# Reading the interface of a Bm3R1 minibinder

The target is the HTH-type transcriptional repressor Bm3R1, from Actinomycetes.

Target sequence: MSDRVSRRRARTRERIFTEAMRLFAERGFDAVTVADITEAADIGKGTFFTHFPSKRDVFRYLGEQVVRVVLDADVGDGTAEERLRRMLDAAADWLEAHPEPARQMVKARSFNLSLDLGSENQKRFNAAVADILAAGRSSGELRDDVPLGAAALAVQCGYYACVMTWAAHPDGETLRDRLATSLDIILNGLK

Starting binder: MTREELKEMLEKAIKILGNPALGYAAVVFILINLDEDYDFDDLEELQEVAKEISEEIKRRRNQ

Structure prediction before any mutation:
Amino acid sequence: MSDRVSRRRARTRERIFTEAMRLFAERGFDAVTVADITEAADIGKGTFFTHFPSKRDVFRYLGEQVVRVVLDADVGDGTAEERLRRMLDAAADWLEAHPEPARQMVKARSFNLSLDLGSENQKRFNAAVADILAAGRSSGELRDDVPLGAAALAVQCGYYACVMTWAAHPDGETLRDRLATSLDIILNGLK
Amino acid sequence: MTREELKEMLEKAIKILGNPALGYAAVVFILINLDEDYDFDDLEELQEVAKEISEEIKRRRNQ
């Protein structure tokens, strides 16, 4: 019963997100209302607010999909560097295959690092990174004099900066290359 | 901001926090949260400056 409800909610969240991204691209973020989105998605306003507290919170779906892909990519094998690189490569592959939502988020100025870091998705991402870093400390790969929370935050900040700059500069470096450079910078401080 | 201003900010952050990863994260956090009109060019320039500083630190450590 709960599994069927969860799948139904996931399909509804996806439909809301898809219609919102289409409308944002057509009319601009500010011109689109929740009513426009609910009409396009063929749902009631109550259903919308069950999934997203506000129009801006529709962008949380992007983070949900990336976190899913990132967590699935960590199979637990290898060094902390290898595990983090696999996670970030998976994020890059997914985002590069679906670039328009990130572009809309940048255009809408919907990045708020403190609010994003407080979200359930970012807490899950941070926890996964912290676990990898903890394993790297235990094995001797990483230094043990940097608090794990701060180190995980550094990885997260680097990740956000790469997604934002990539989404804002589509003709520049790939997200994969940006993330690889960012990880090298961070790990140089943690090794 | 100019490239030199970004470099000075990052070097100060690294010195204050005692770690290049933490210094970089702090400056990223500052740039993203200080201005509602994000300057993505400044953030991209910061990434380039951070790469240069990271390579210099790595070079010195290997000496």

The site is mostly helical, with a largely nonpolar surface that includes target Ala154, Ala161, Met164 and Ile185, bordered by polar residues such as His169, Arg178 and Asn188. The 63-residue binder meets it with helices 2 and 3 and nearby loops. Every residue numbered above 100 belongs to the target, and every mutation is in the binder.

All structures and outcomes here are computed predictions, with no lab measurement behind them. Each trial builds on the best design so far and is judged against it.

## Along helix 3

Q: Binder Glu44 packs and hydrogen-bonds with target His169 and forms a salt bridge with Arg178. What does E44A do?

A: Predicted binding is essentially unchanged, and Glu44 stays. Alanine only grazes Thr165 and Arg178, but binder Gln47 finds Thr181 and the Arg178 backbone, which may compensate.

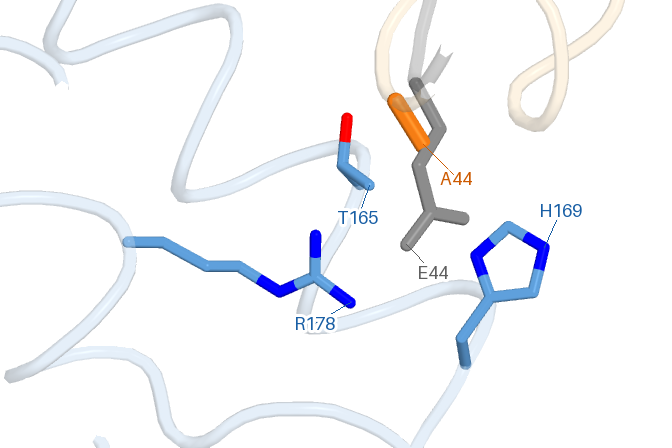
E44A beside target Thr165, His169 and Arg178, with the old side chain gray, the new one orange and target residues blue. Dashes in these pictures mark polar contacts in a single prediction; the text goes by what most predictions agree on, which may be fewer bonds.

Q: Binder Lys58 just brushes target Asn188. How does K58Y fare?

A: It is predicted to boost binding and is kept. Tyr58 lies against Asn188 and Lys191, and binder Tyr24 gains contact with Gly158 and Ile185. The ring probably offers a better packing surface than flexible lysine.

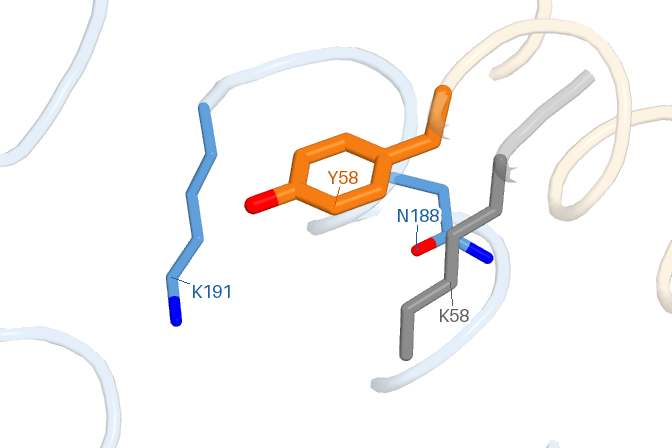
K58Y with target Asn188 and Lys191.

Q: Binder Ser54 sits against target Ile185 and hydrogen-bonds to Asn188. What about S54M?

A: Predicted affinity decreases sharply, so serine stays. The binder can no longer be placed reliably. Methionine lacks the hydroxyl and may be too long for the space.

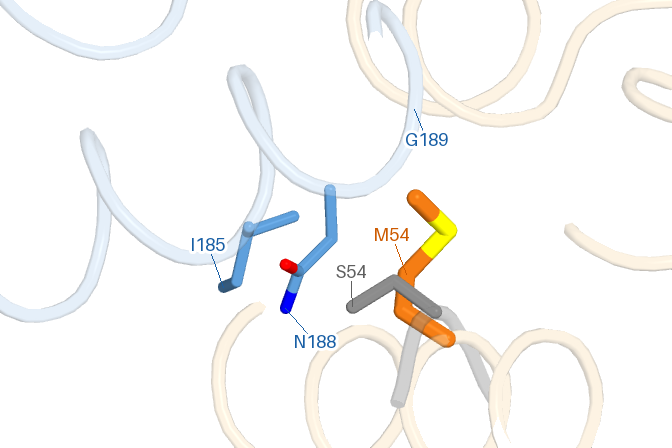
S54M with target Ile185, Asn188 and Gly189.

Q: What happens when Y58H replaces the tyrosine lying against target Asn188 and Lys191?

A: The calculation strongly disfavors it, and Tyr58 remains. No convincing complex emerges. Perhaps the smaller, more polar ring covers this surface poorly, though that leaves open why lysine is tolerated.

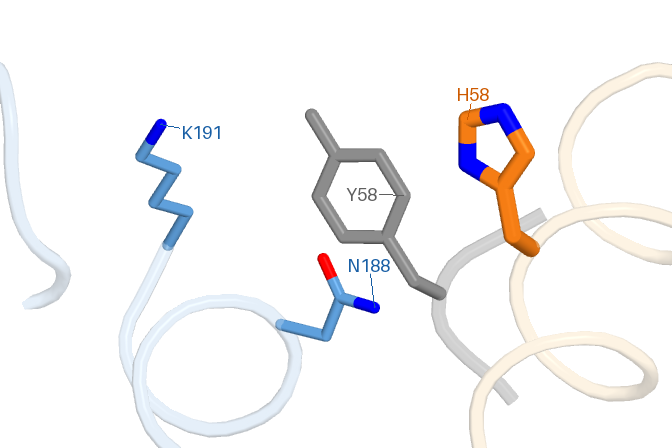
Y58H with target Asn188 and Lys191.

Q: Binder Glu44 now touches target Thr165 and pairs with Arg178, while Gln47 meets Thr181 and the Arg178 backbone. What do E44D and Q47L do together?

A: Predicted binding is greatly improved, and both are carried forward. Asp44 keeps the salt bridge and hydrogen-bonds to Thr165 and His169. Leu47 nestles among Cys162, Arg178, Thr181 and Ser182. Better polar geometry and more nonpolar packing could each contribute; this trial cannot separate them.

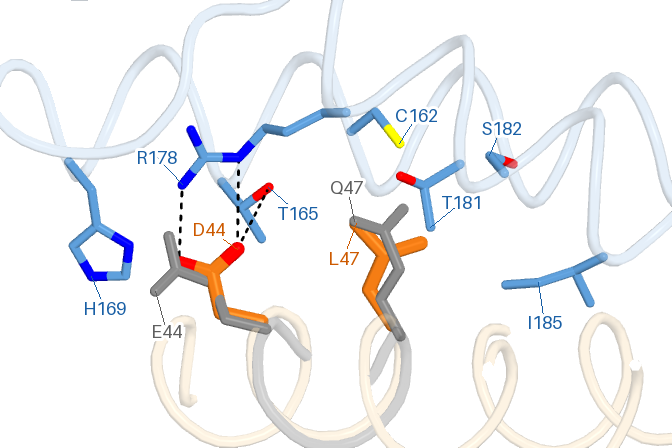
E44D and Q47L with target Cys162, Thr165, His169, Arg178, Thr181 and Ser182.

Q: Binder Glu45 has no lasting contact with the target. Does E45M matter?

A: It is predicted to be harmless, with no gain, and is not kept. Met45 also finds no partner, which likely explains the result, although binder Ser54 loses its hydrogen bond to Asn188.

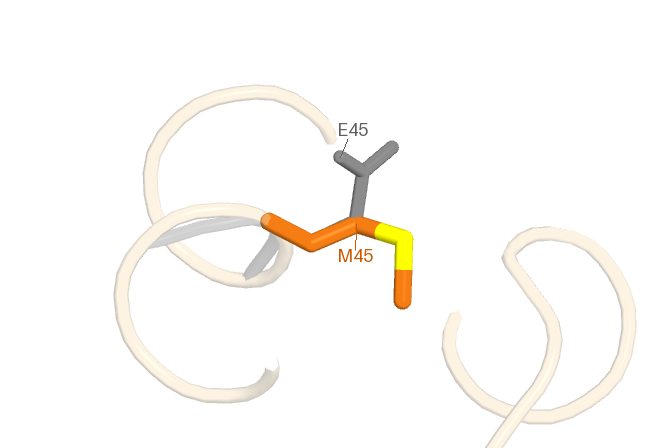
E45M, with no target residue near enough to draw.

## Helix 2, the loops and their neighbors

Q: Binder Leu22 rests on target Val146 and Ala150, and loop residue Tyr38 on target Phe111. What follows from L22I with Y38D?

A: The pair is predicted to be very harmful and is dropped. The binding arrangement becomes uncertain. Branching near the helix backbone could be responsible, as could a charge beside Phe111.

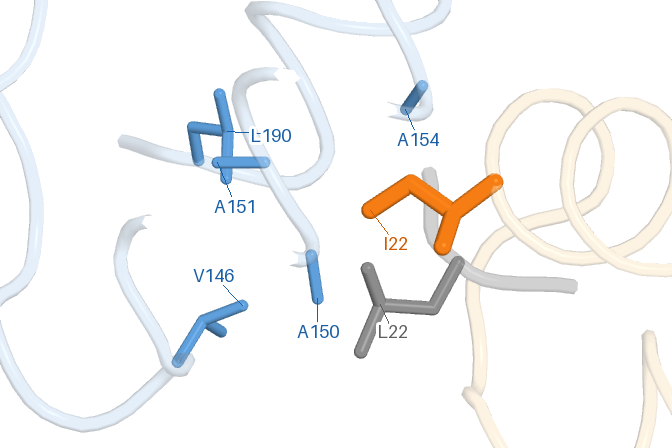
L22I with target Val146, Ala150, Ala151, Ala154 and Leu190.

Q: Binder loop residue Asn19 hydrogen-bonds to the target's Gly189 backbone, and Lys51 in helix 3 leans on Thr181 and Ile185. How about N19Q with K51S?

A: Predicted binding is greatly reduced, and neither is retained. There is no dependable structure to inspect. Glutamine may overshoot its backbone partner, or serine may give up needed packing.

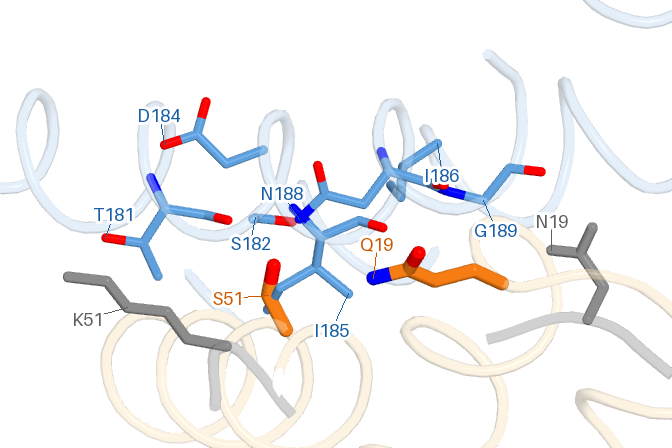
N19Q and K51S laid onto the earlier design's pose, near target Thr181, Ile185 and Gly189.

Q: Binder Tyr38 contacts target Phe111. What if Y38F removes its hydroxyl?

A: Predicted affinity increases, making this the best design so far. Phe38 keeps Phe111, reaches Met164 and hydrogen-bonds through its backbone to Arg109. A plain aromatic ring probably suits the nonpolar Phe111 and Met164 better.

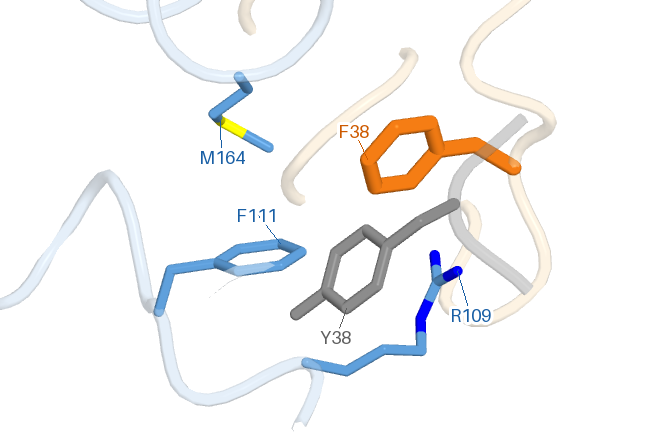
Y38F with target Arg109, Phe111 and Met164.

Q: In the same binder loop, Glu36 makes glancing contact with target Arg109. What does E36T do?

A: It is predicted to diminish binding, so Glu36 stays. Thr36 has no stable target contact, though binder Ile32 gains Phe111. A loose attraction between glutamate and arginine may have been lost.

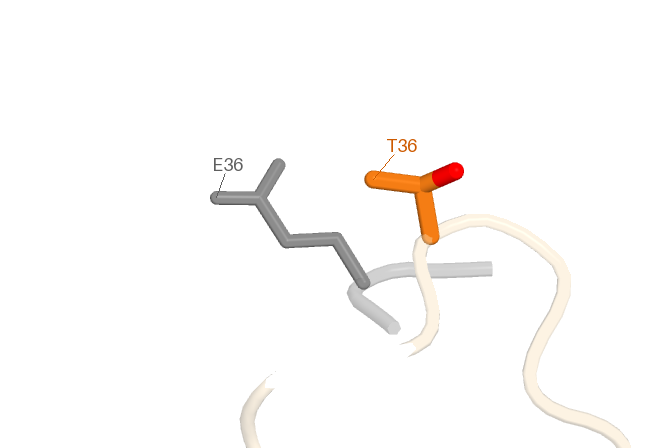
E36T, with no target residue within drawing range.

## The helical faces

Q: Binder Ala50 sits against target Ile185. What is the effect of A50Y?

A: It is heavily disfavored by the calculation and discarded. The binder finds no trustworthy placement, plausibly because a ring cannot fit where a methyl group does.

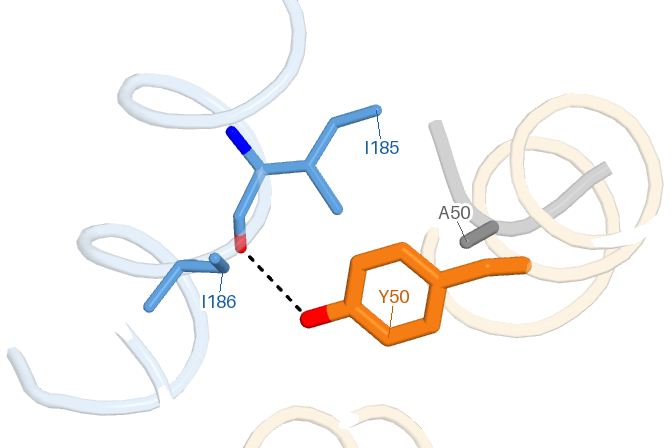
A50Y with target Ile185 and Ile186.

Q: Next door, binder Lys51 lies along target Thr181 and Ile185. How does K51P fare?

A: Predicted affinity decreases steeply, and lysine stays. The modelled complex is unreliable. Proline cannot donate a backbone hydrogen bond and probably distorts helix 3.

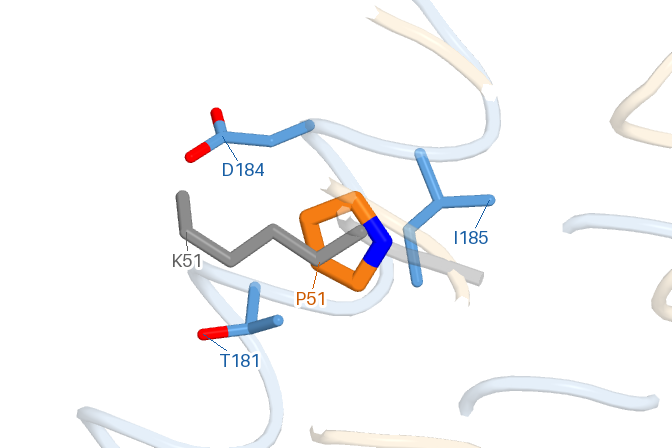
K51P laid onto the earlier design's pose, with target Thr181, Asp184 and Ile185.

Q: On binder helix 2, Ala21 touches target Ile186. What about A21V?

A: It is predicted to be very harmful and is left out. No clear binding mode remains, suggesting that the helices approach too closely here for even valine.

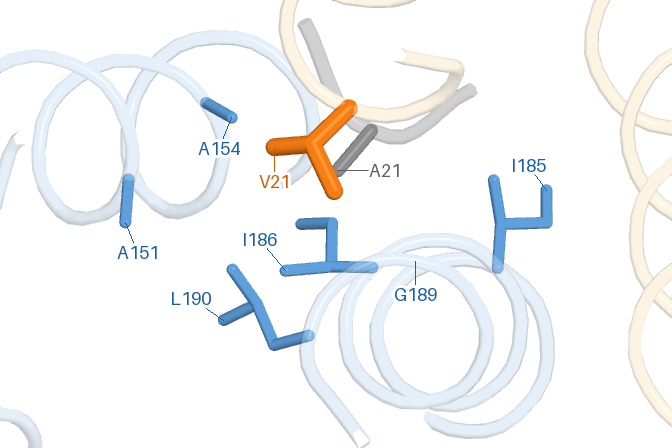
A21V with target Ala151, Ala154, Ile186 and Leu190.

Q: Binder Asp44 hydrogen-bonds to target Thr165 and His169 and pairs with Arg178. What does D44A do?

A: Predicted binding is greatly reduced, so Asp44 stays. Alanine still touches Thr165 but loses the polar network, and binder Ser54 and Tyr58 lose some packing. Why was alanine harmless in the first trial? Possibly Gln47 could supply a substitute hydrogen bond, which the Leu47 side chain cannot, though the designs also differ elsewhere.

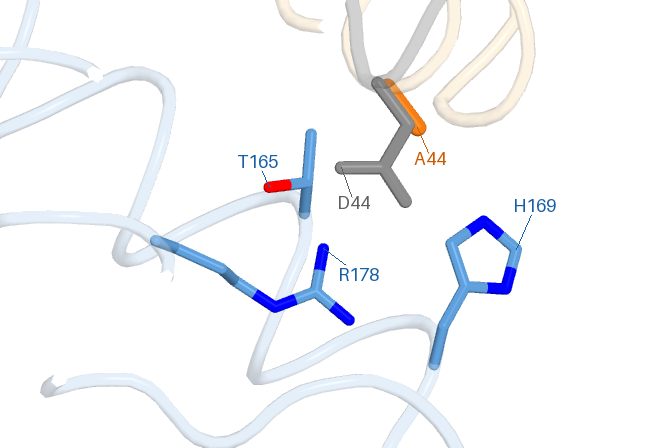
D44A with target Thr165, His169 and Arg178.

Q: Binder Ser54 still contacts target Ile185 and hydrogen-bonds to Asn188. What happens with S54T?

A: It is predicted to diminish binding greatly and is dropped. Thr54 keeps Ile185 but loses Asn188, despite having a hydroxyl. Together with S54M, this suggests little room for anything larger than serine.

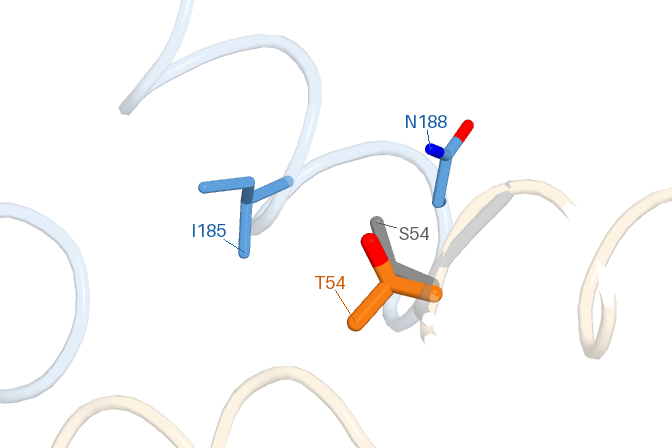
S54T with target Ile185 and Asn188.

Q: Binder Leu22 covers target Val146 and Ala150, and Lys51 meets Thr181 and Ile185. What comes of combining L22K and K51P?

A: The calculation strongly disfavors the pair, and neither is kept. The binder's position is unresolved. K51P does this alone, so the cost of a charge at position 22 is unknown.

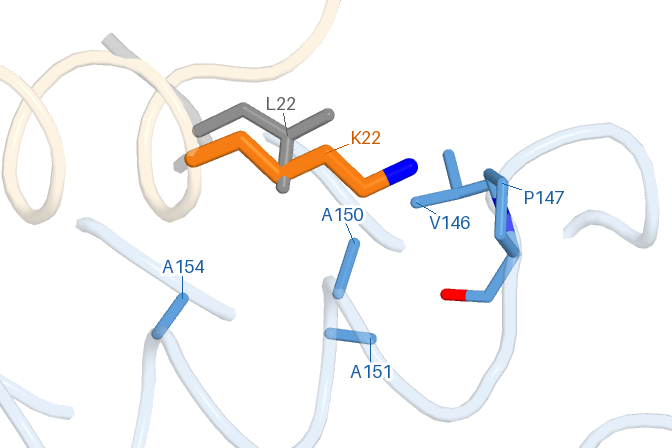
L22K laid onto the earlier design's pose, near target Val146, Pro147 and Ala150.

## The charged rim

Q: Binder Glu36 skims target Arg109. How does E36N compare?

A: Predicted binding is reduced, and glutamate remains. Like threonine, Asn36 makes no persistent contact. Both are neutral, which supports a role for the negative charge, although both are also shorter.

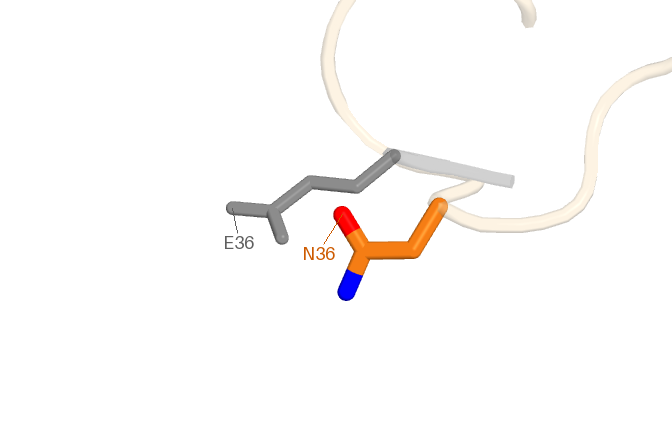
E36N, with no target residue close enough to show.

Q: Binder Arg61 rests against the like-charged target Arg143 and hydrogen-bonds to the backbones of Asn188 and Lys191. What does R61F do?

A: Predicted affinity decreases sharply, so Arg61 stays. No credible complex is found. Phenylalanine's side chain cannot make those hydrogen bonds, a loss that probably outweighs any relief from repulsion.

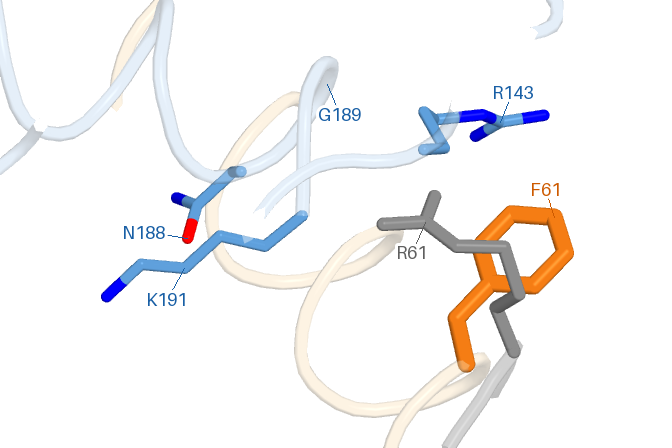
R61F laid onto the earlier design's pose, with target Arg143, Asn188, Gly189 and Lys191.

## The whole interface

The best design overall carries Y38F, E44D, Q47L and K58Y. Its predicted binding is greatly improved over the start, and its interface is modelled with confidence.

Final binder: MTREELKEMLEKAIKILGNPALGYAAVVFILINLDEDFDFDDLDELLEVAKEISEEIYRRRNQ

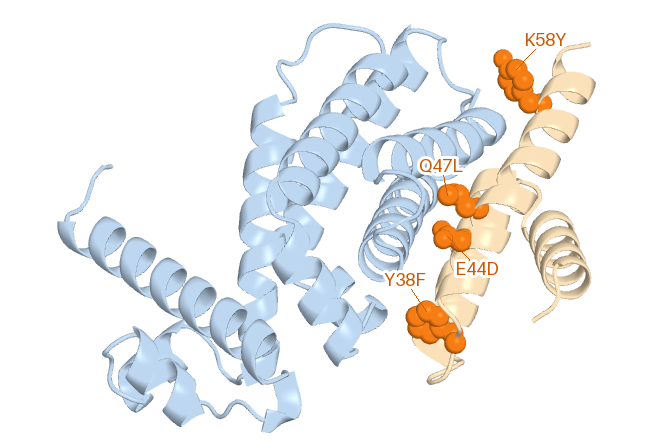
The final complex, with the target pale blue, the binder pale orange and side chains that differ from the start as orange spheres.

The predictions favor a close-fitting core, with small binder residues at Ala21, Ala50 and Ser54 facing target Ile185, Ile186 and Asn188. Binder Leu22, Tyr24, Ala25, Val28, Ile32 and Phe40 add packing, though none is tested alone. Toward the edges, particular rings are favored: Phe38 against target Phe111 and Met164, and Tyr58 against Asn188 and Lys191.

They also favor Asp44, bonded to target Thr165, His169 and Arg178, in combination with nonpolar Leu47. On the rim, the preferred residues are acidic Glu36 near target Arg109 and Arg61 donating hydrogen bonds to the target backbone.

The calculations argue against extra bulk at binder positions 21, 50 and 54, proline at 51, histidine at 58, and stripping the charged groups from Glu36, Asp44 or Arg61.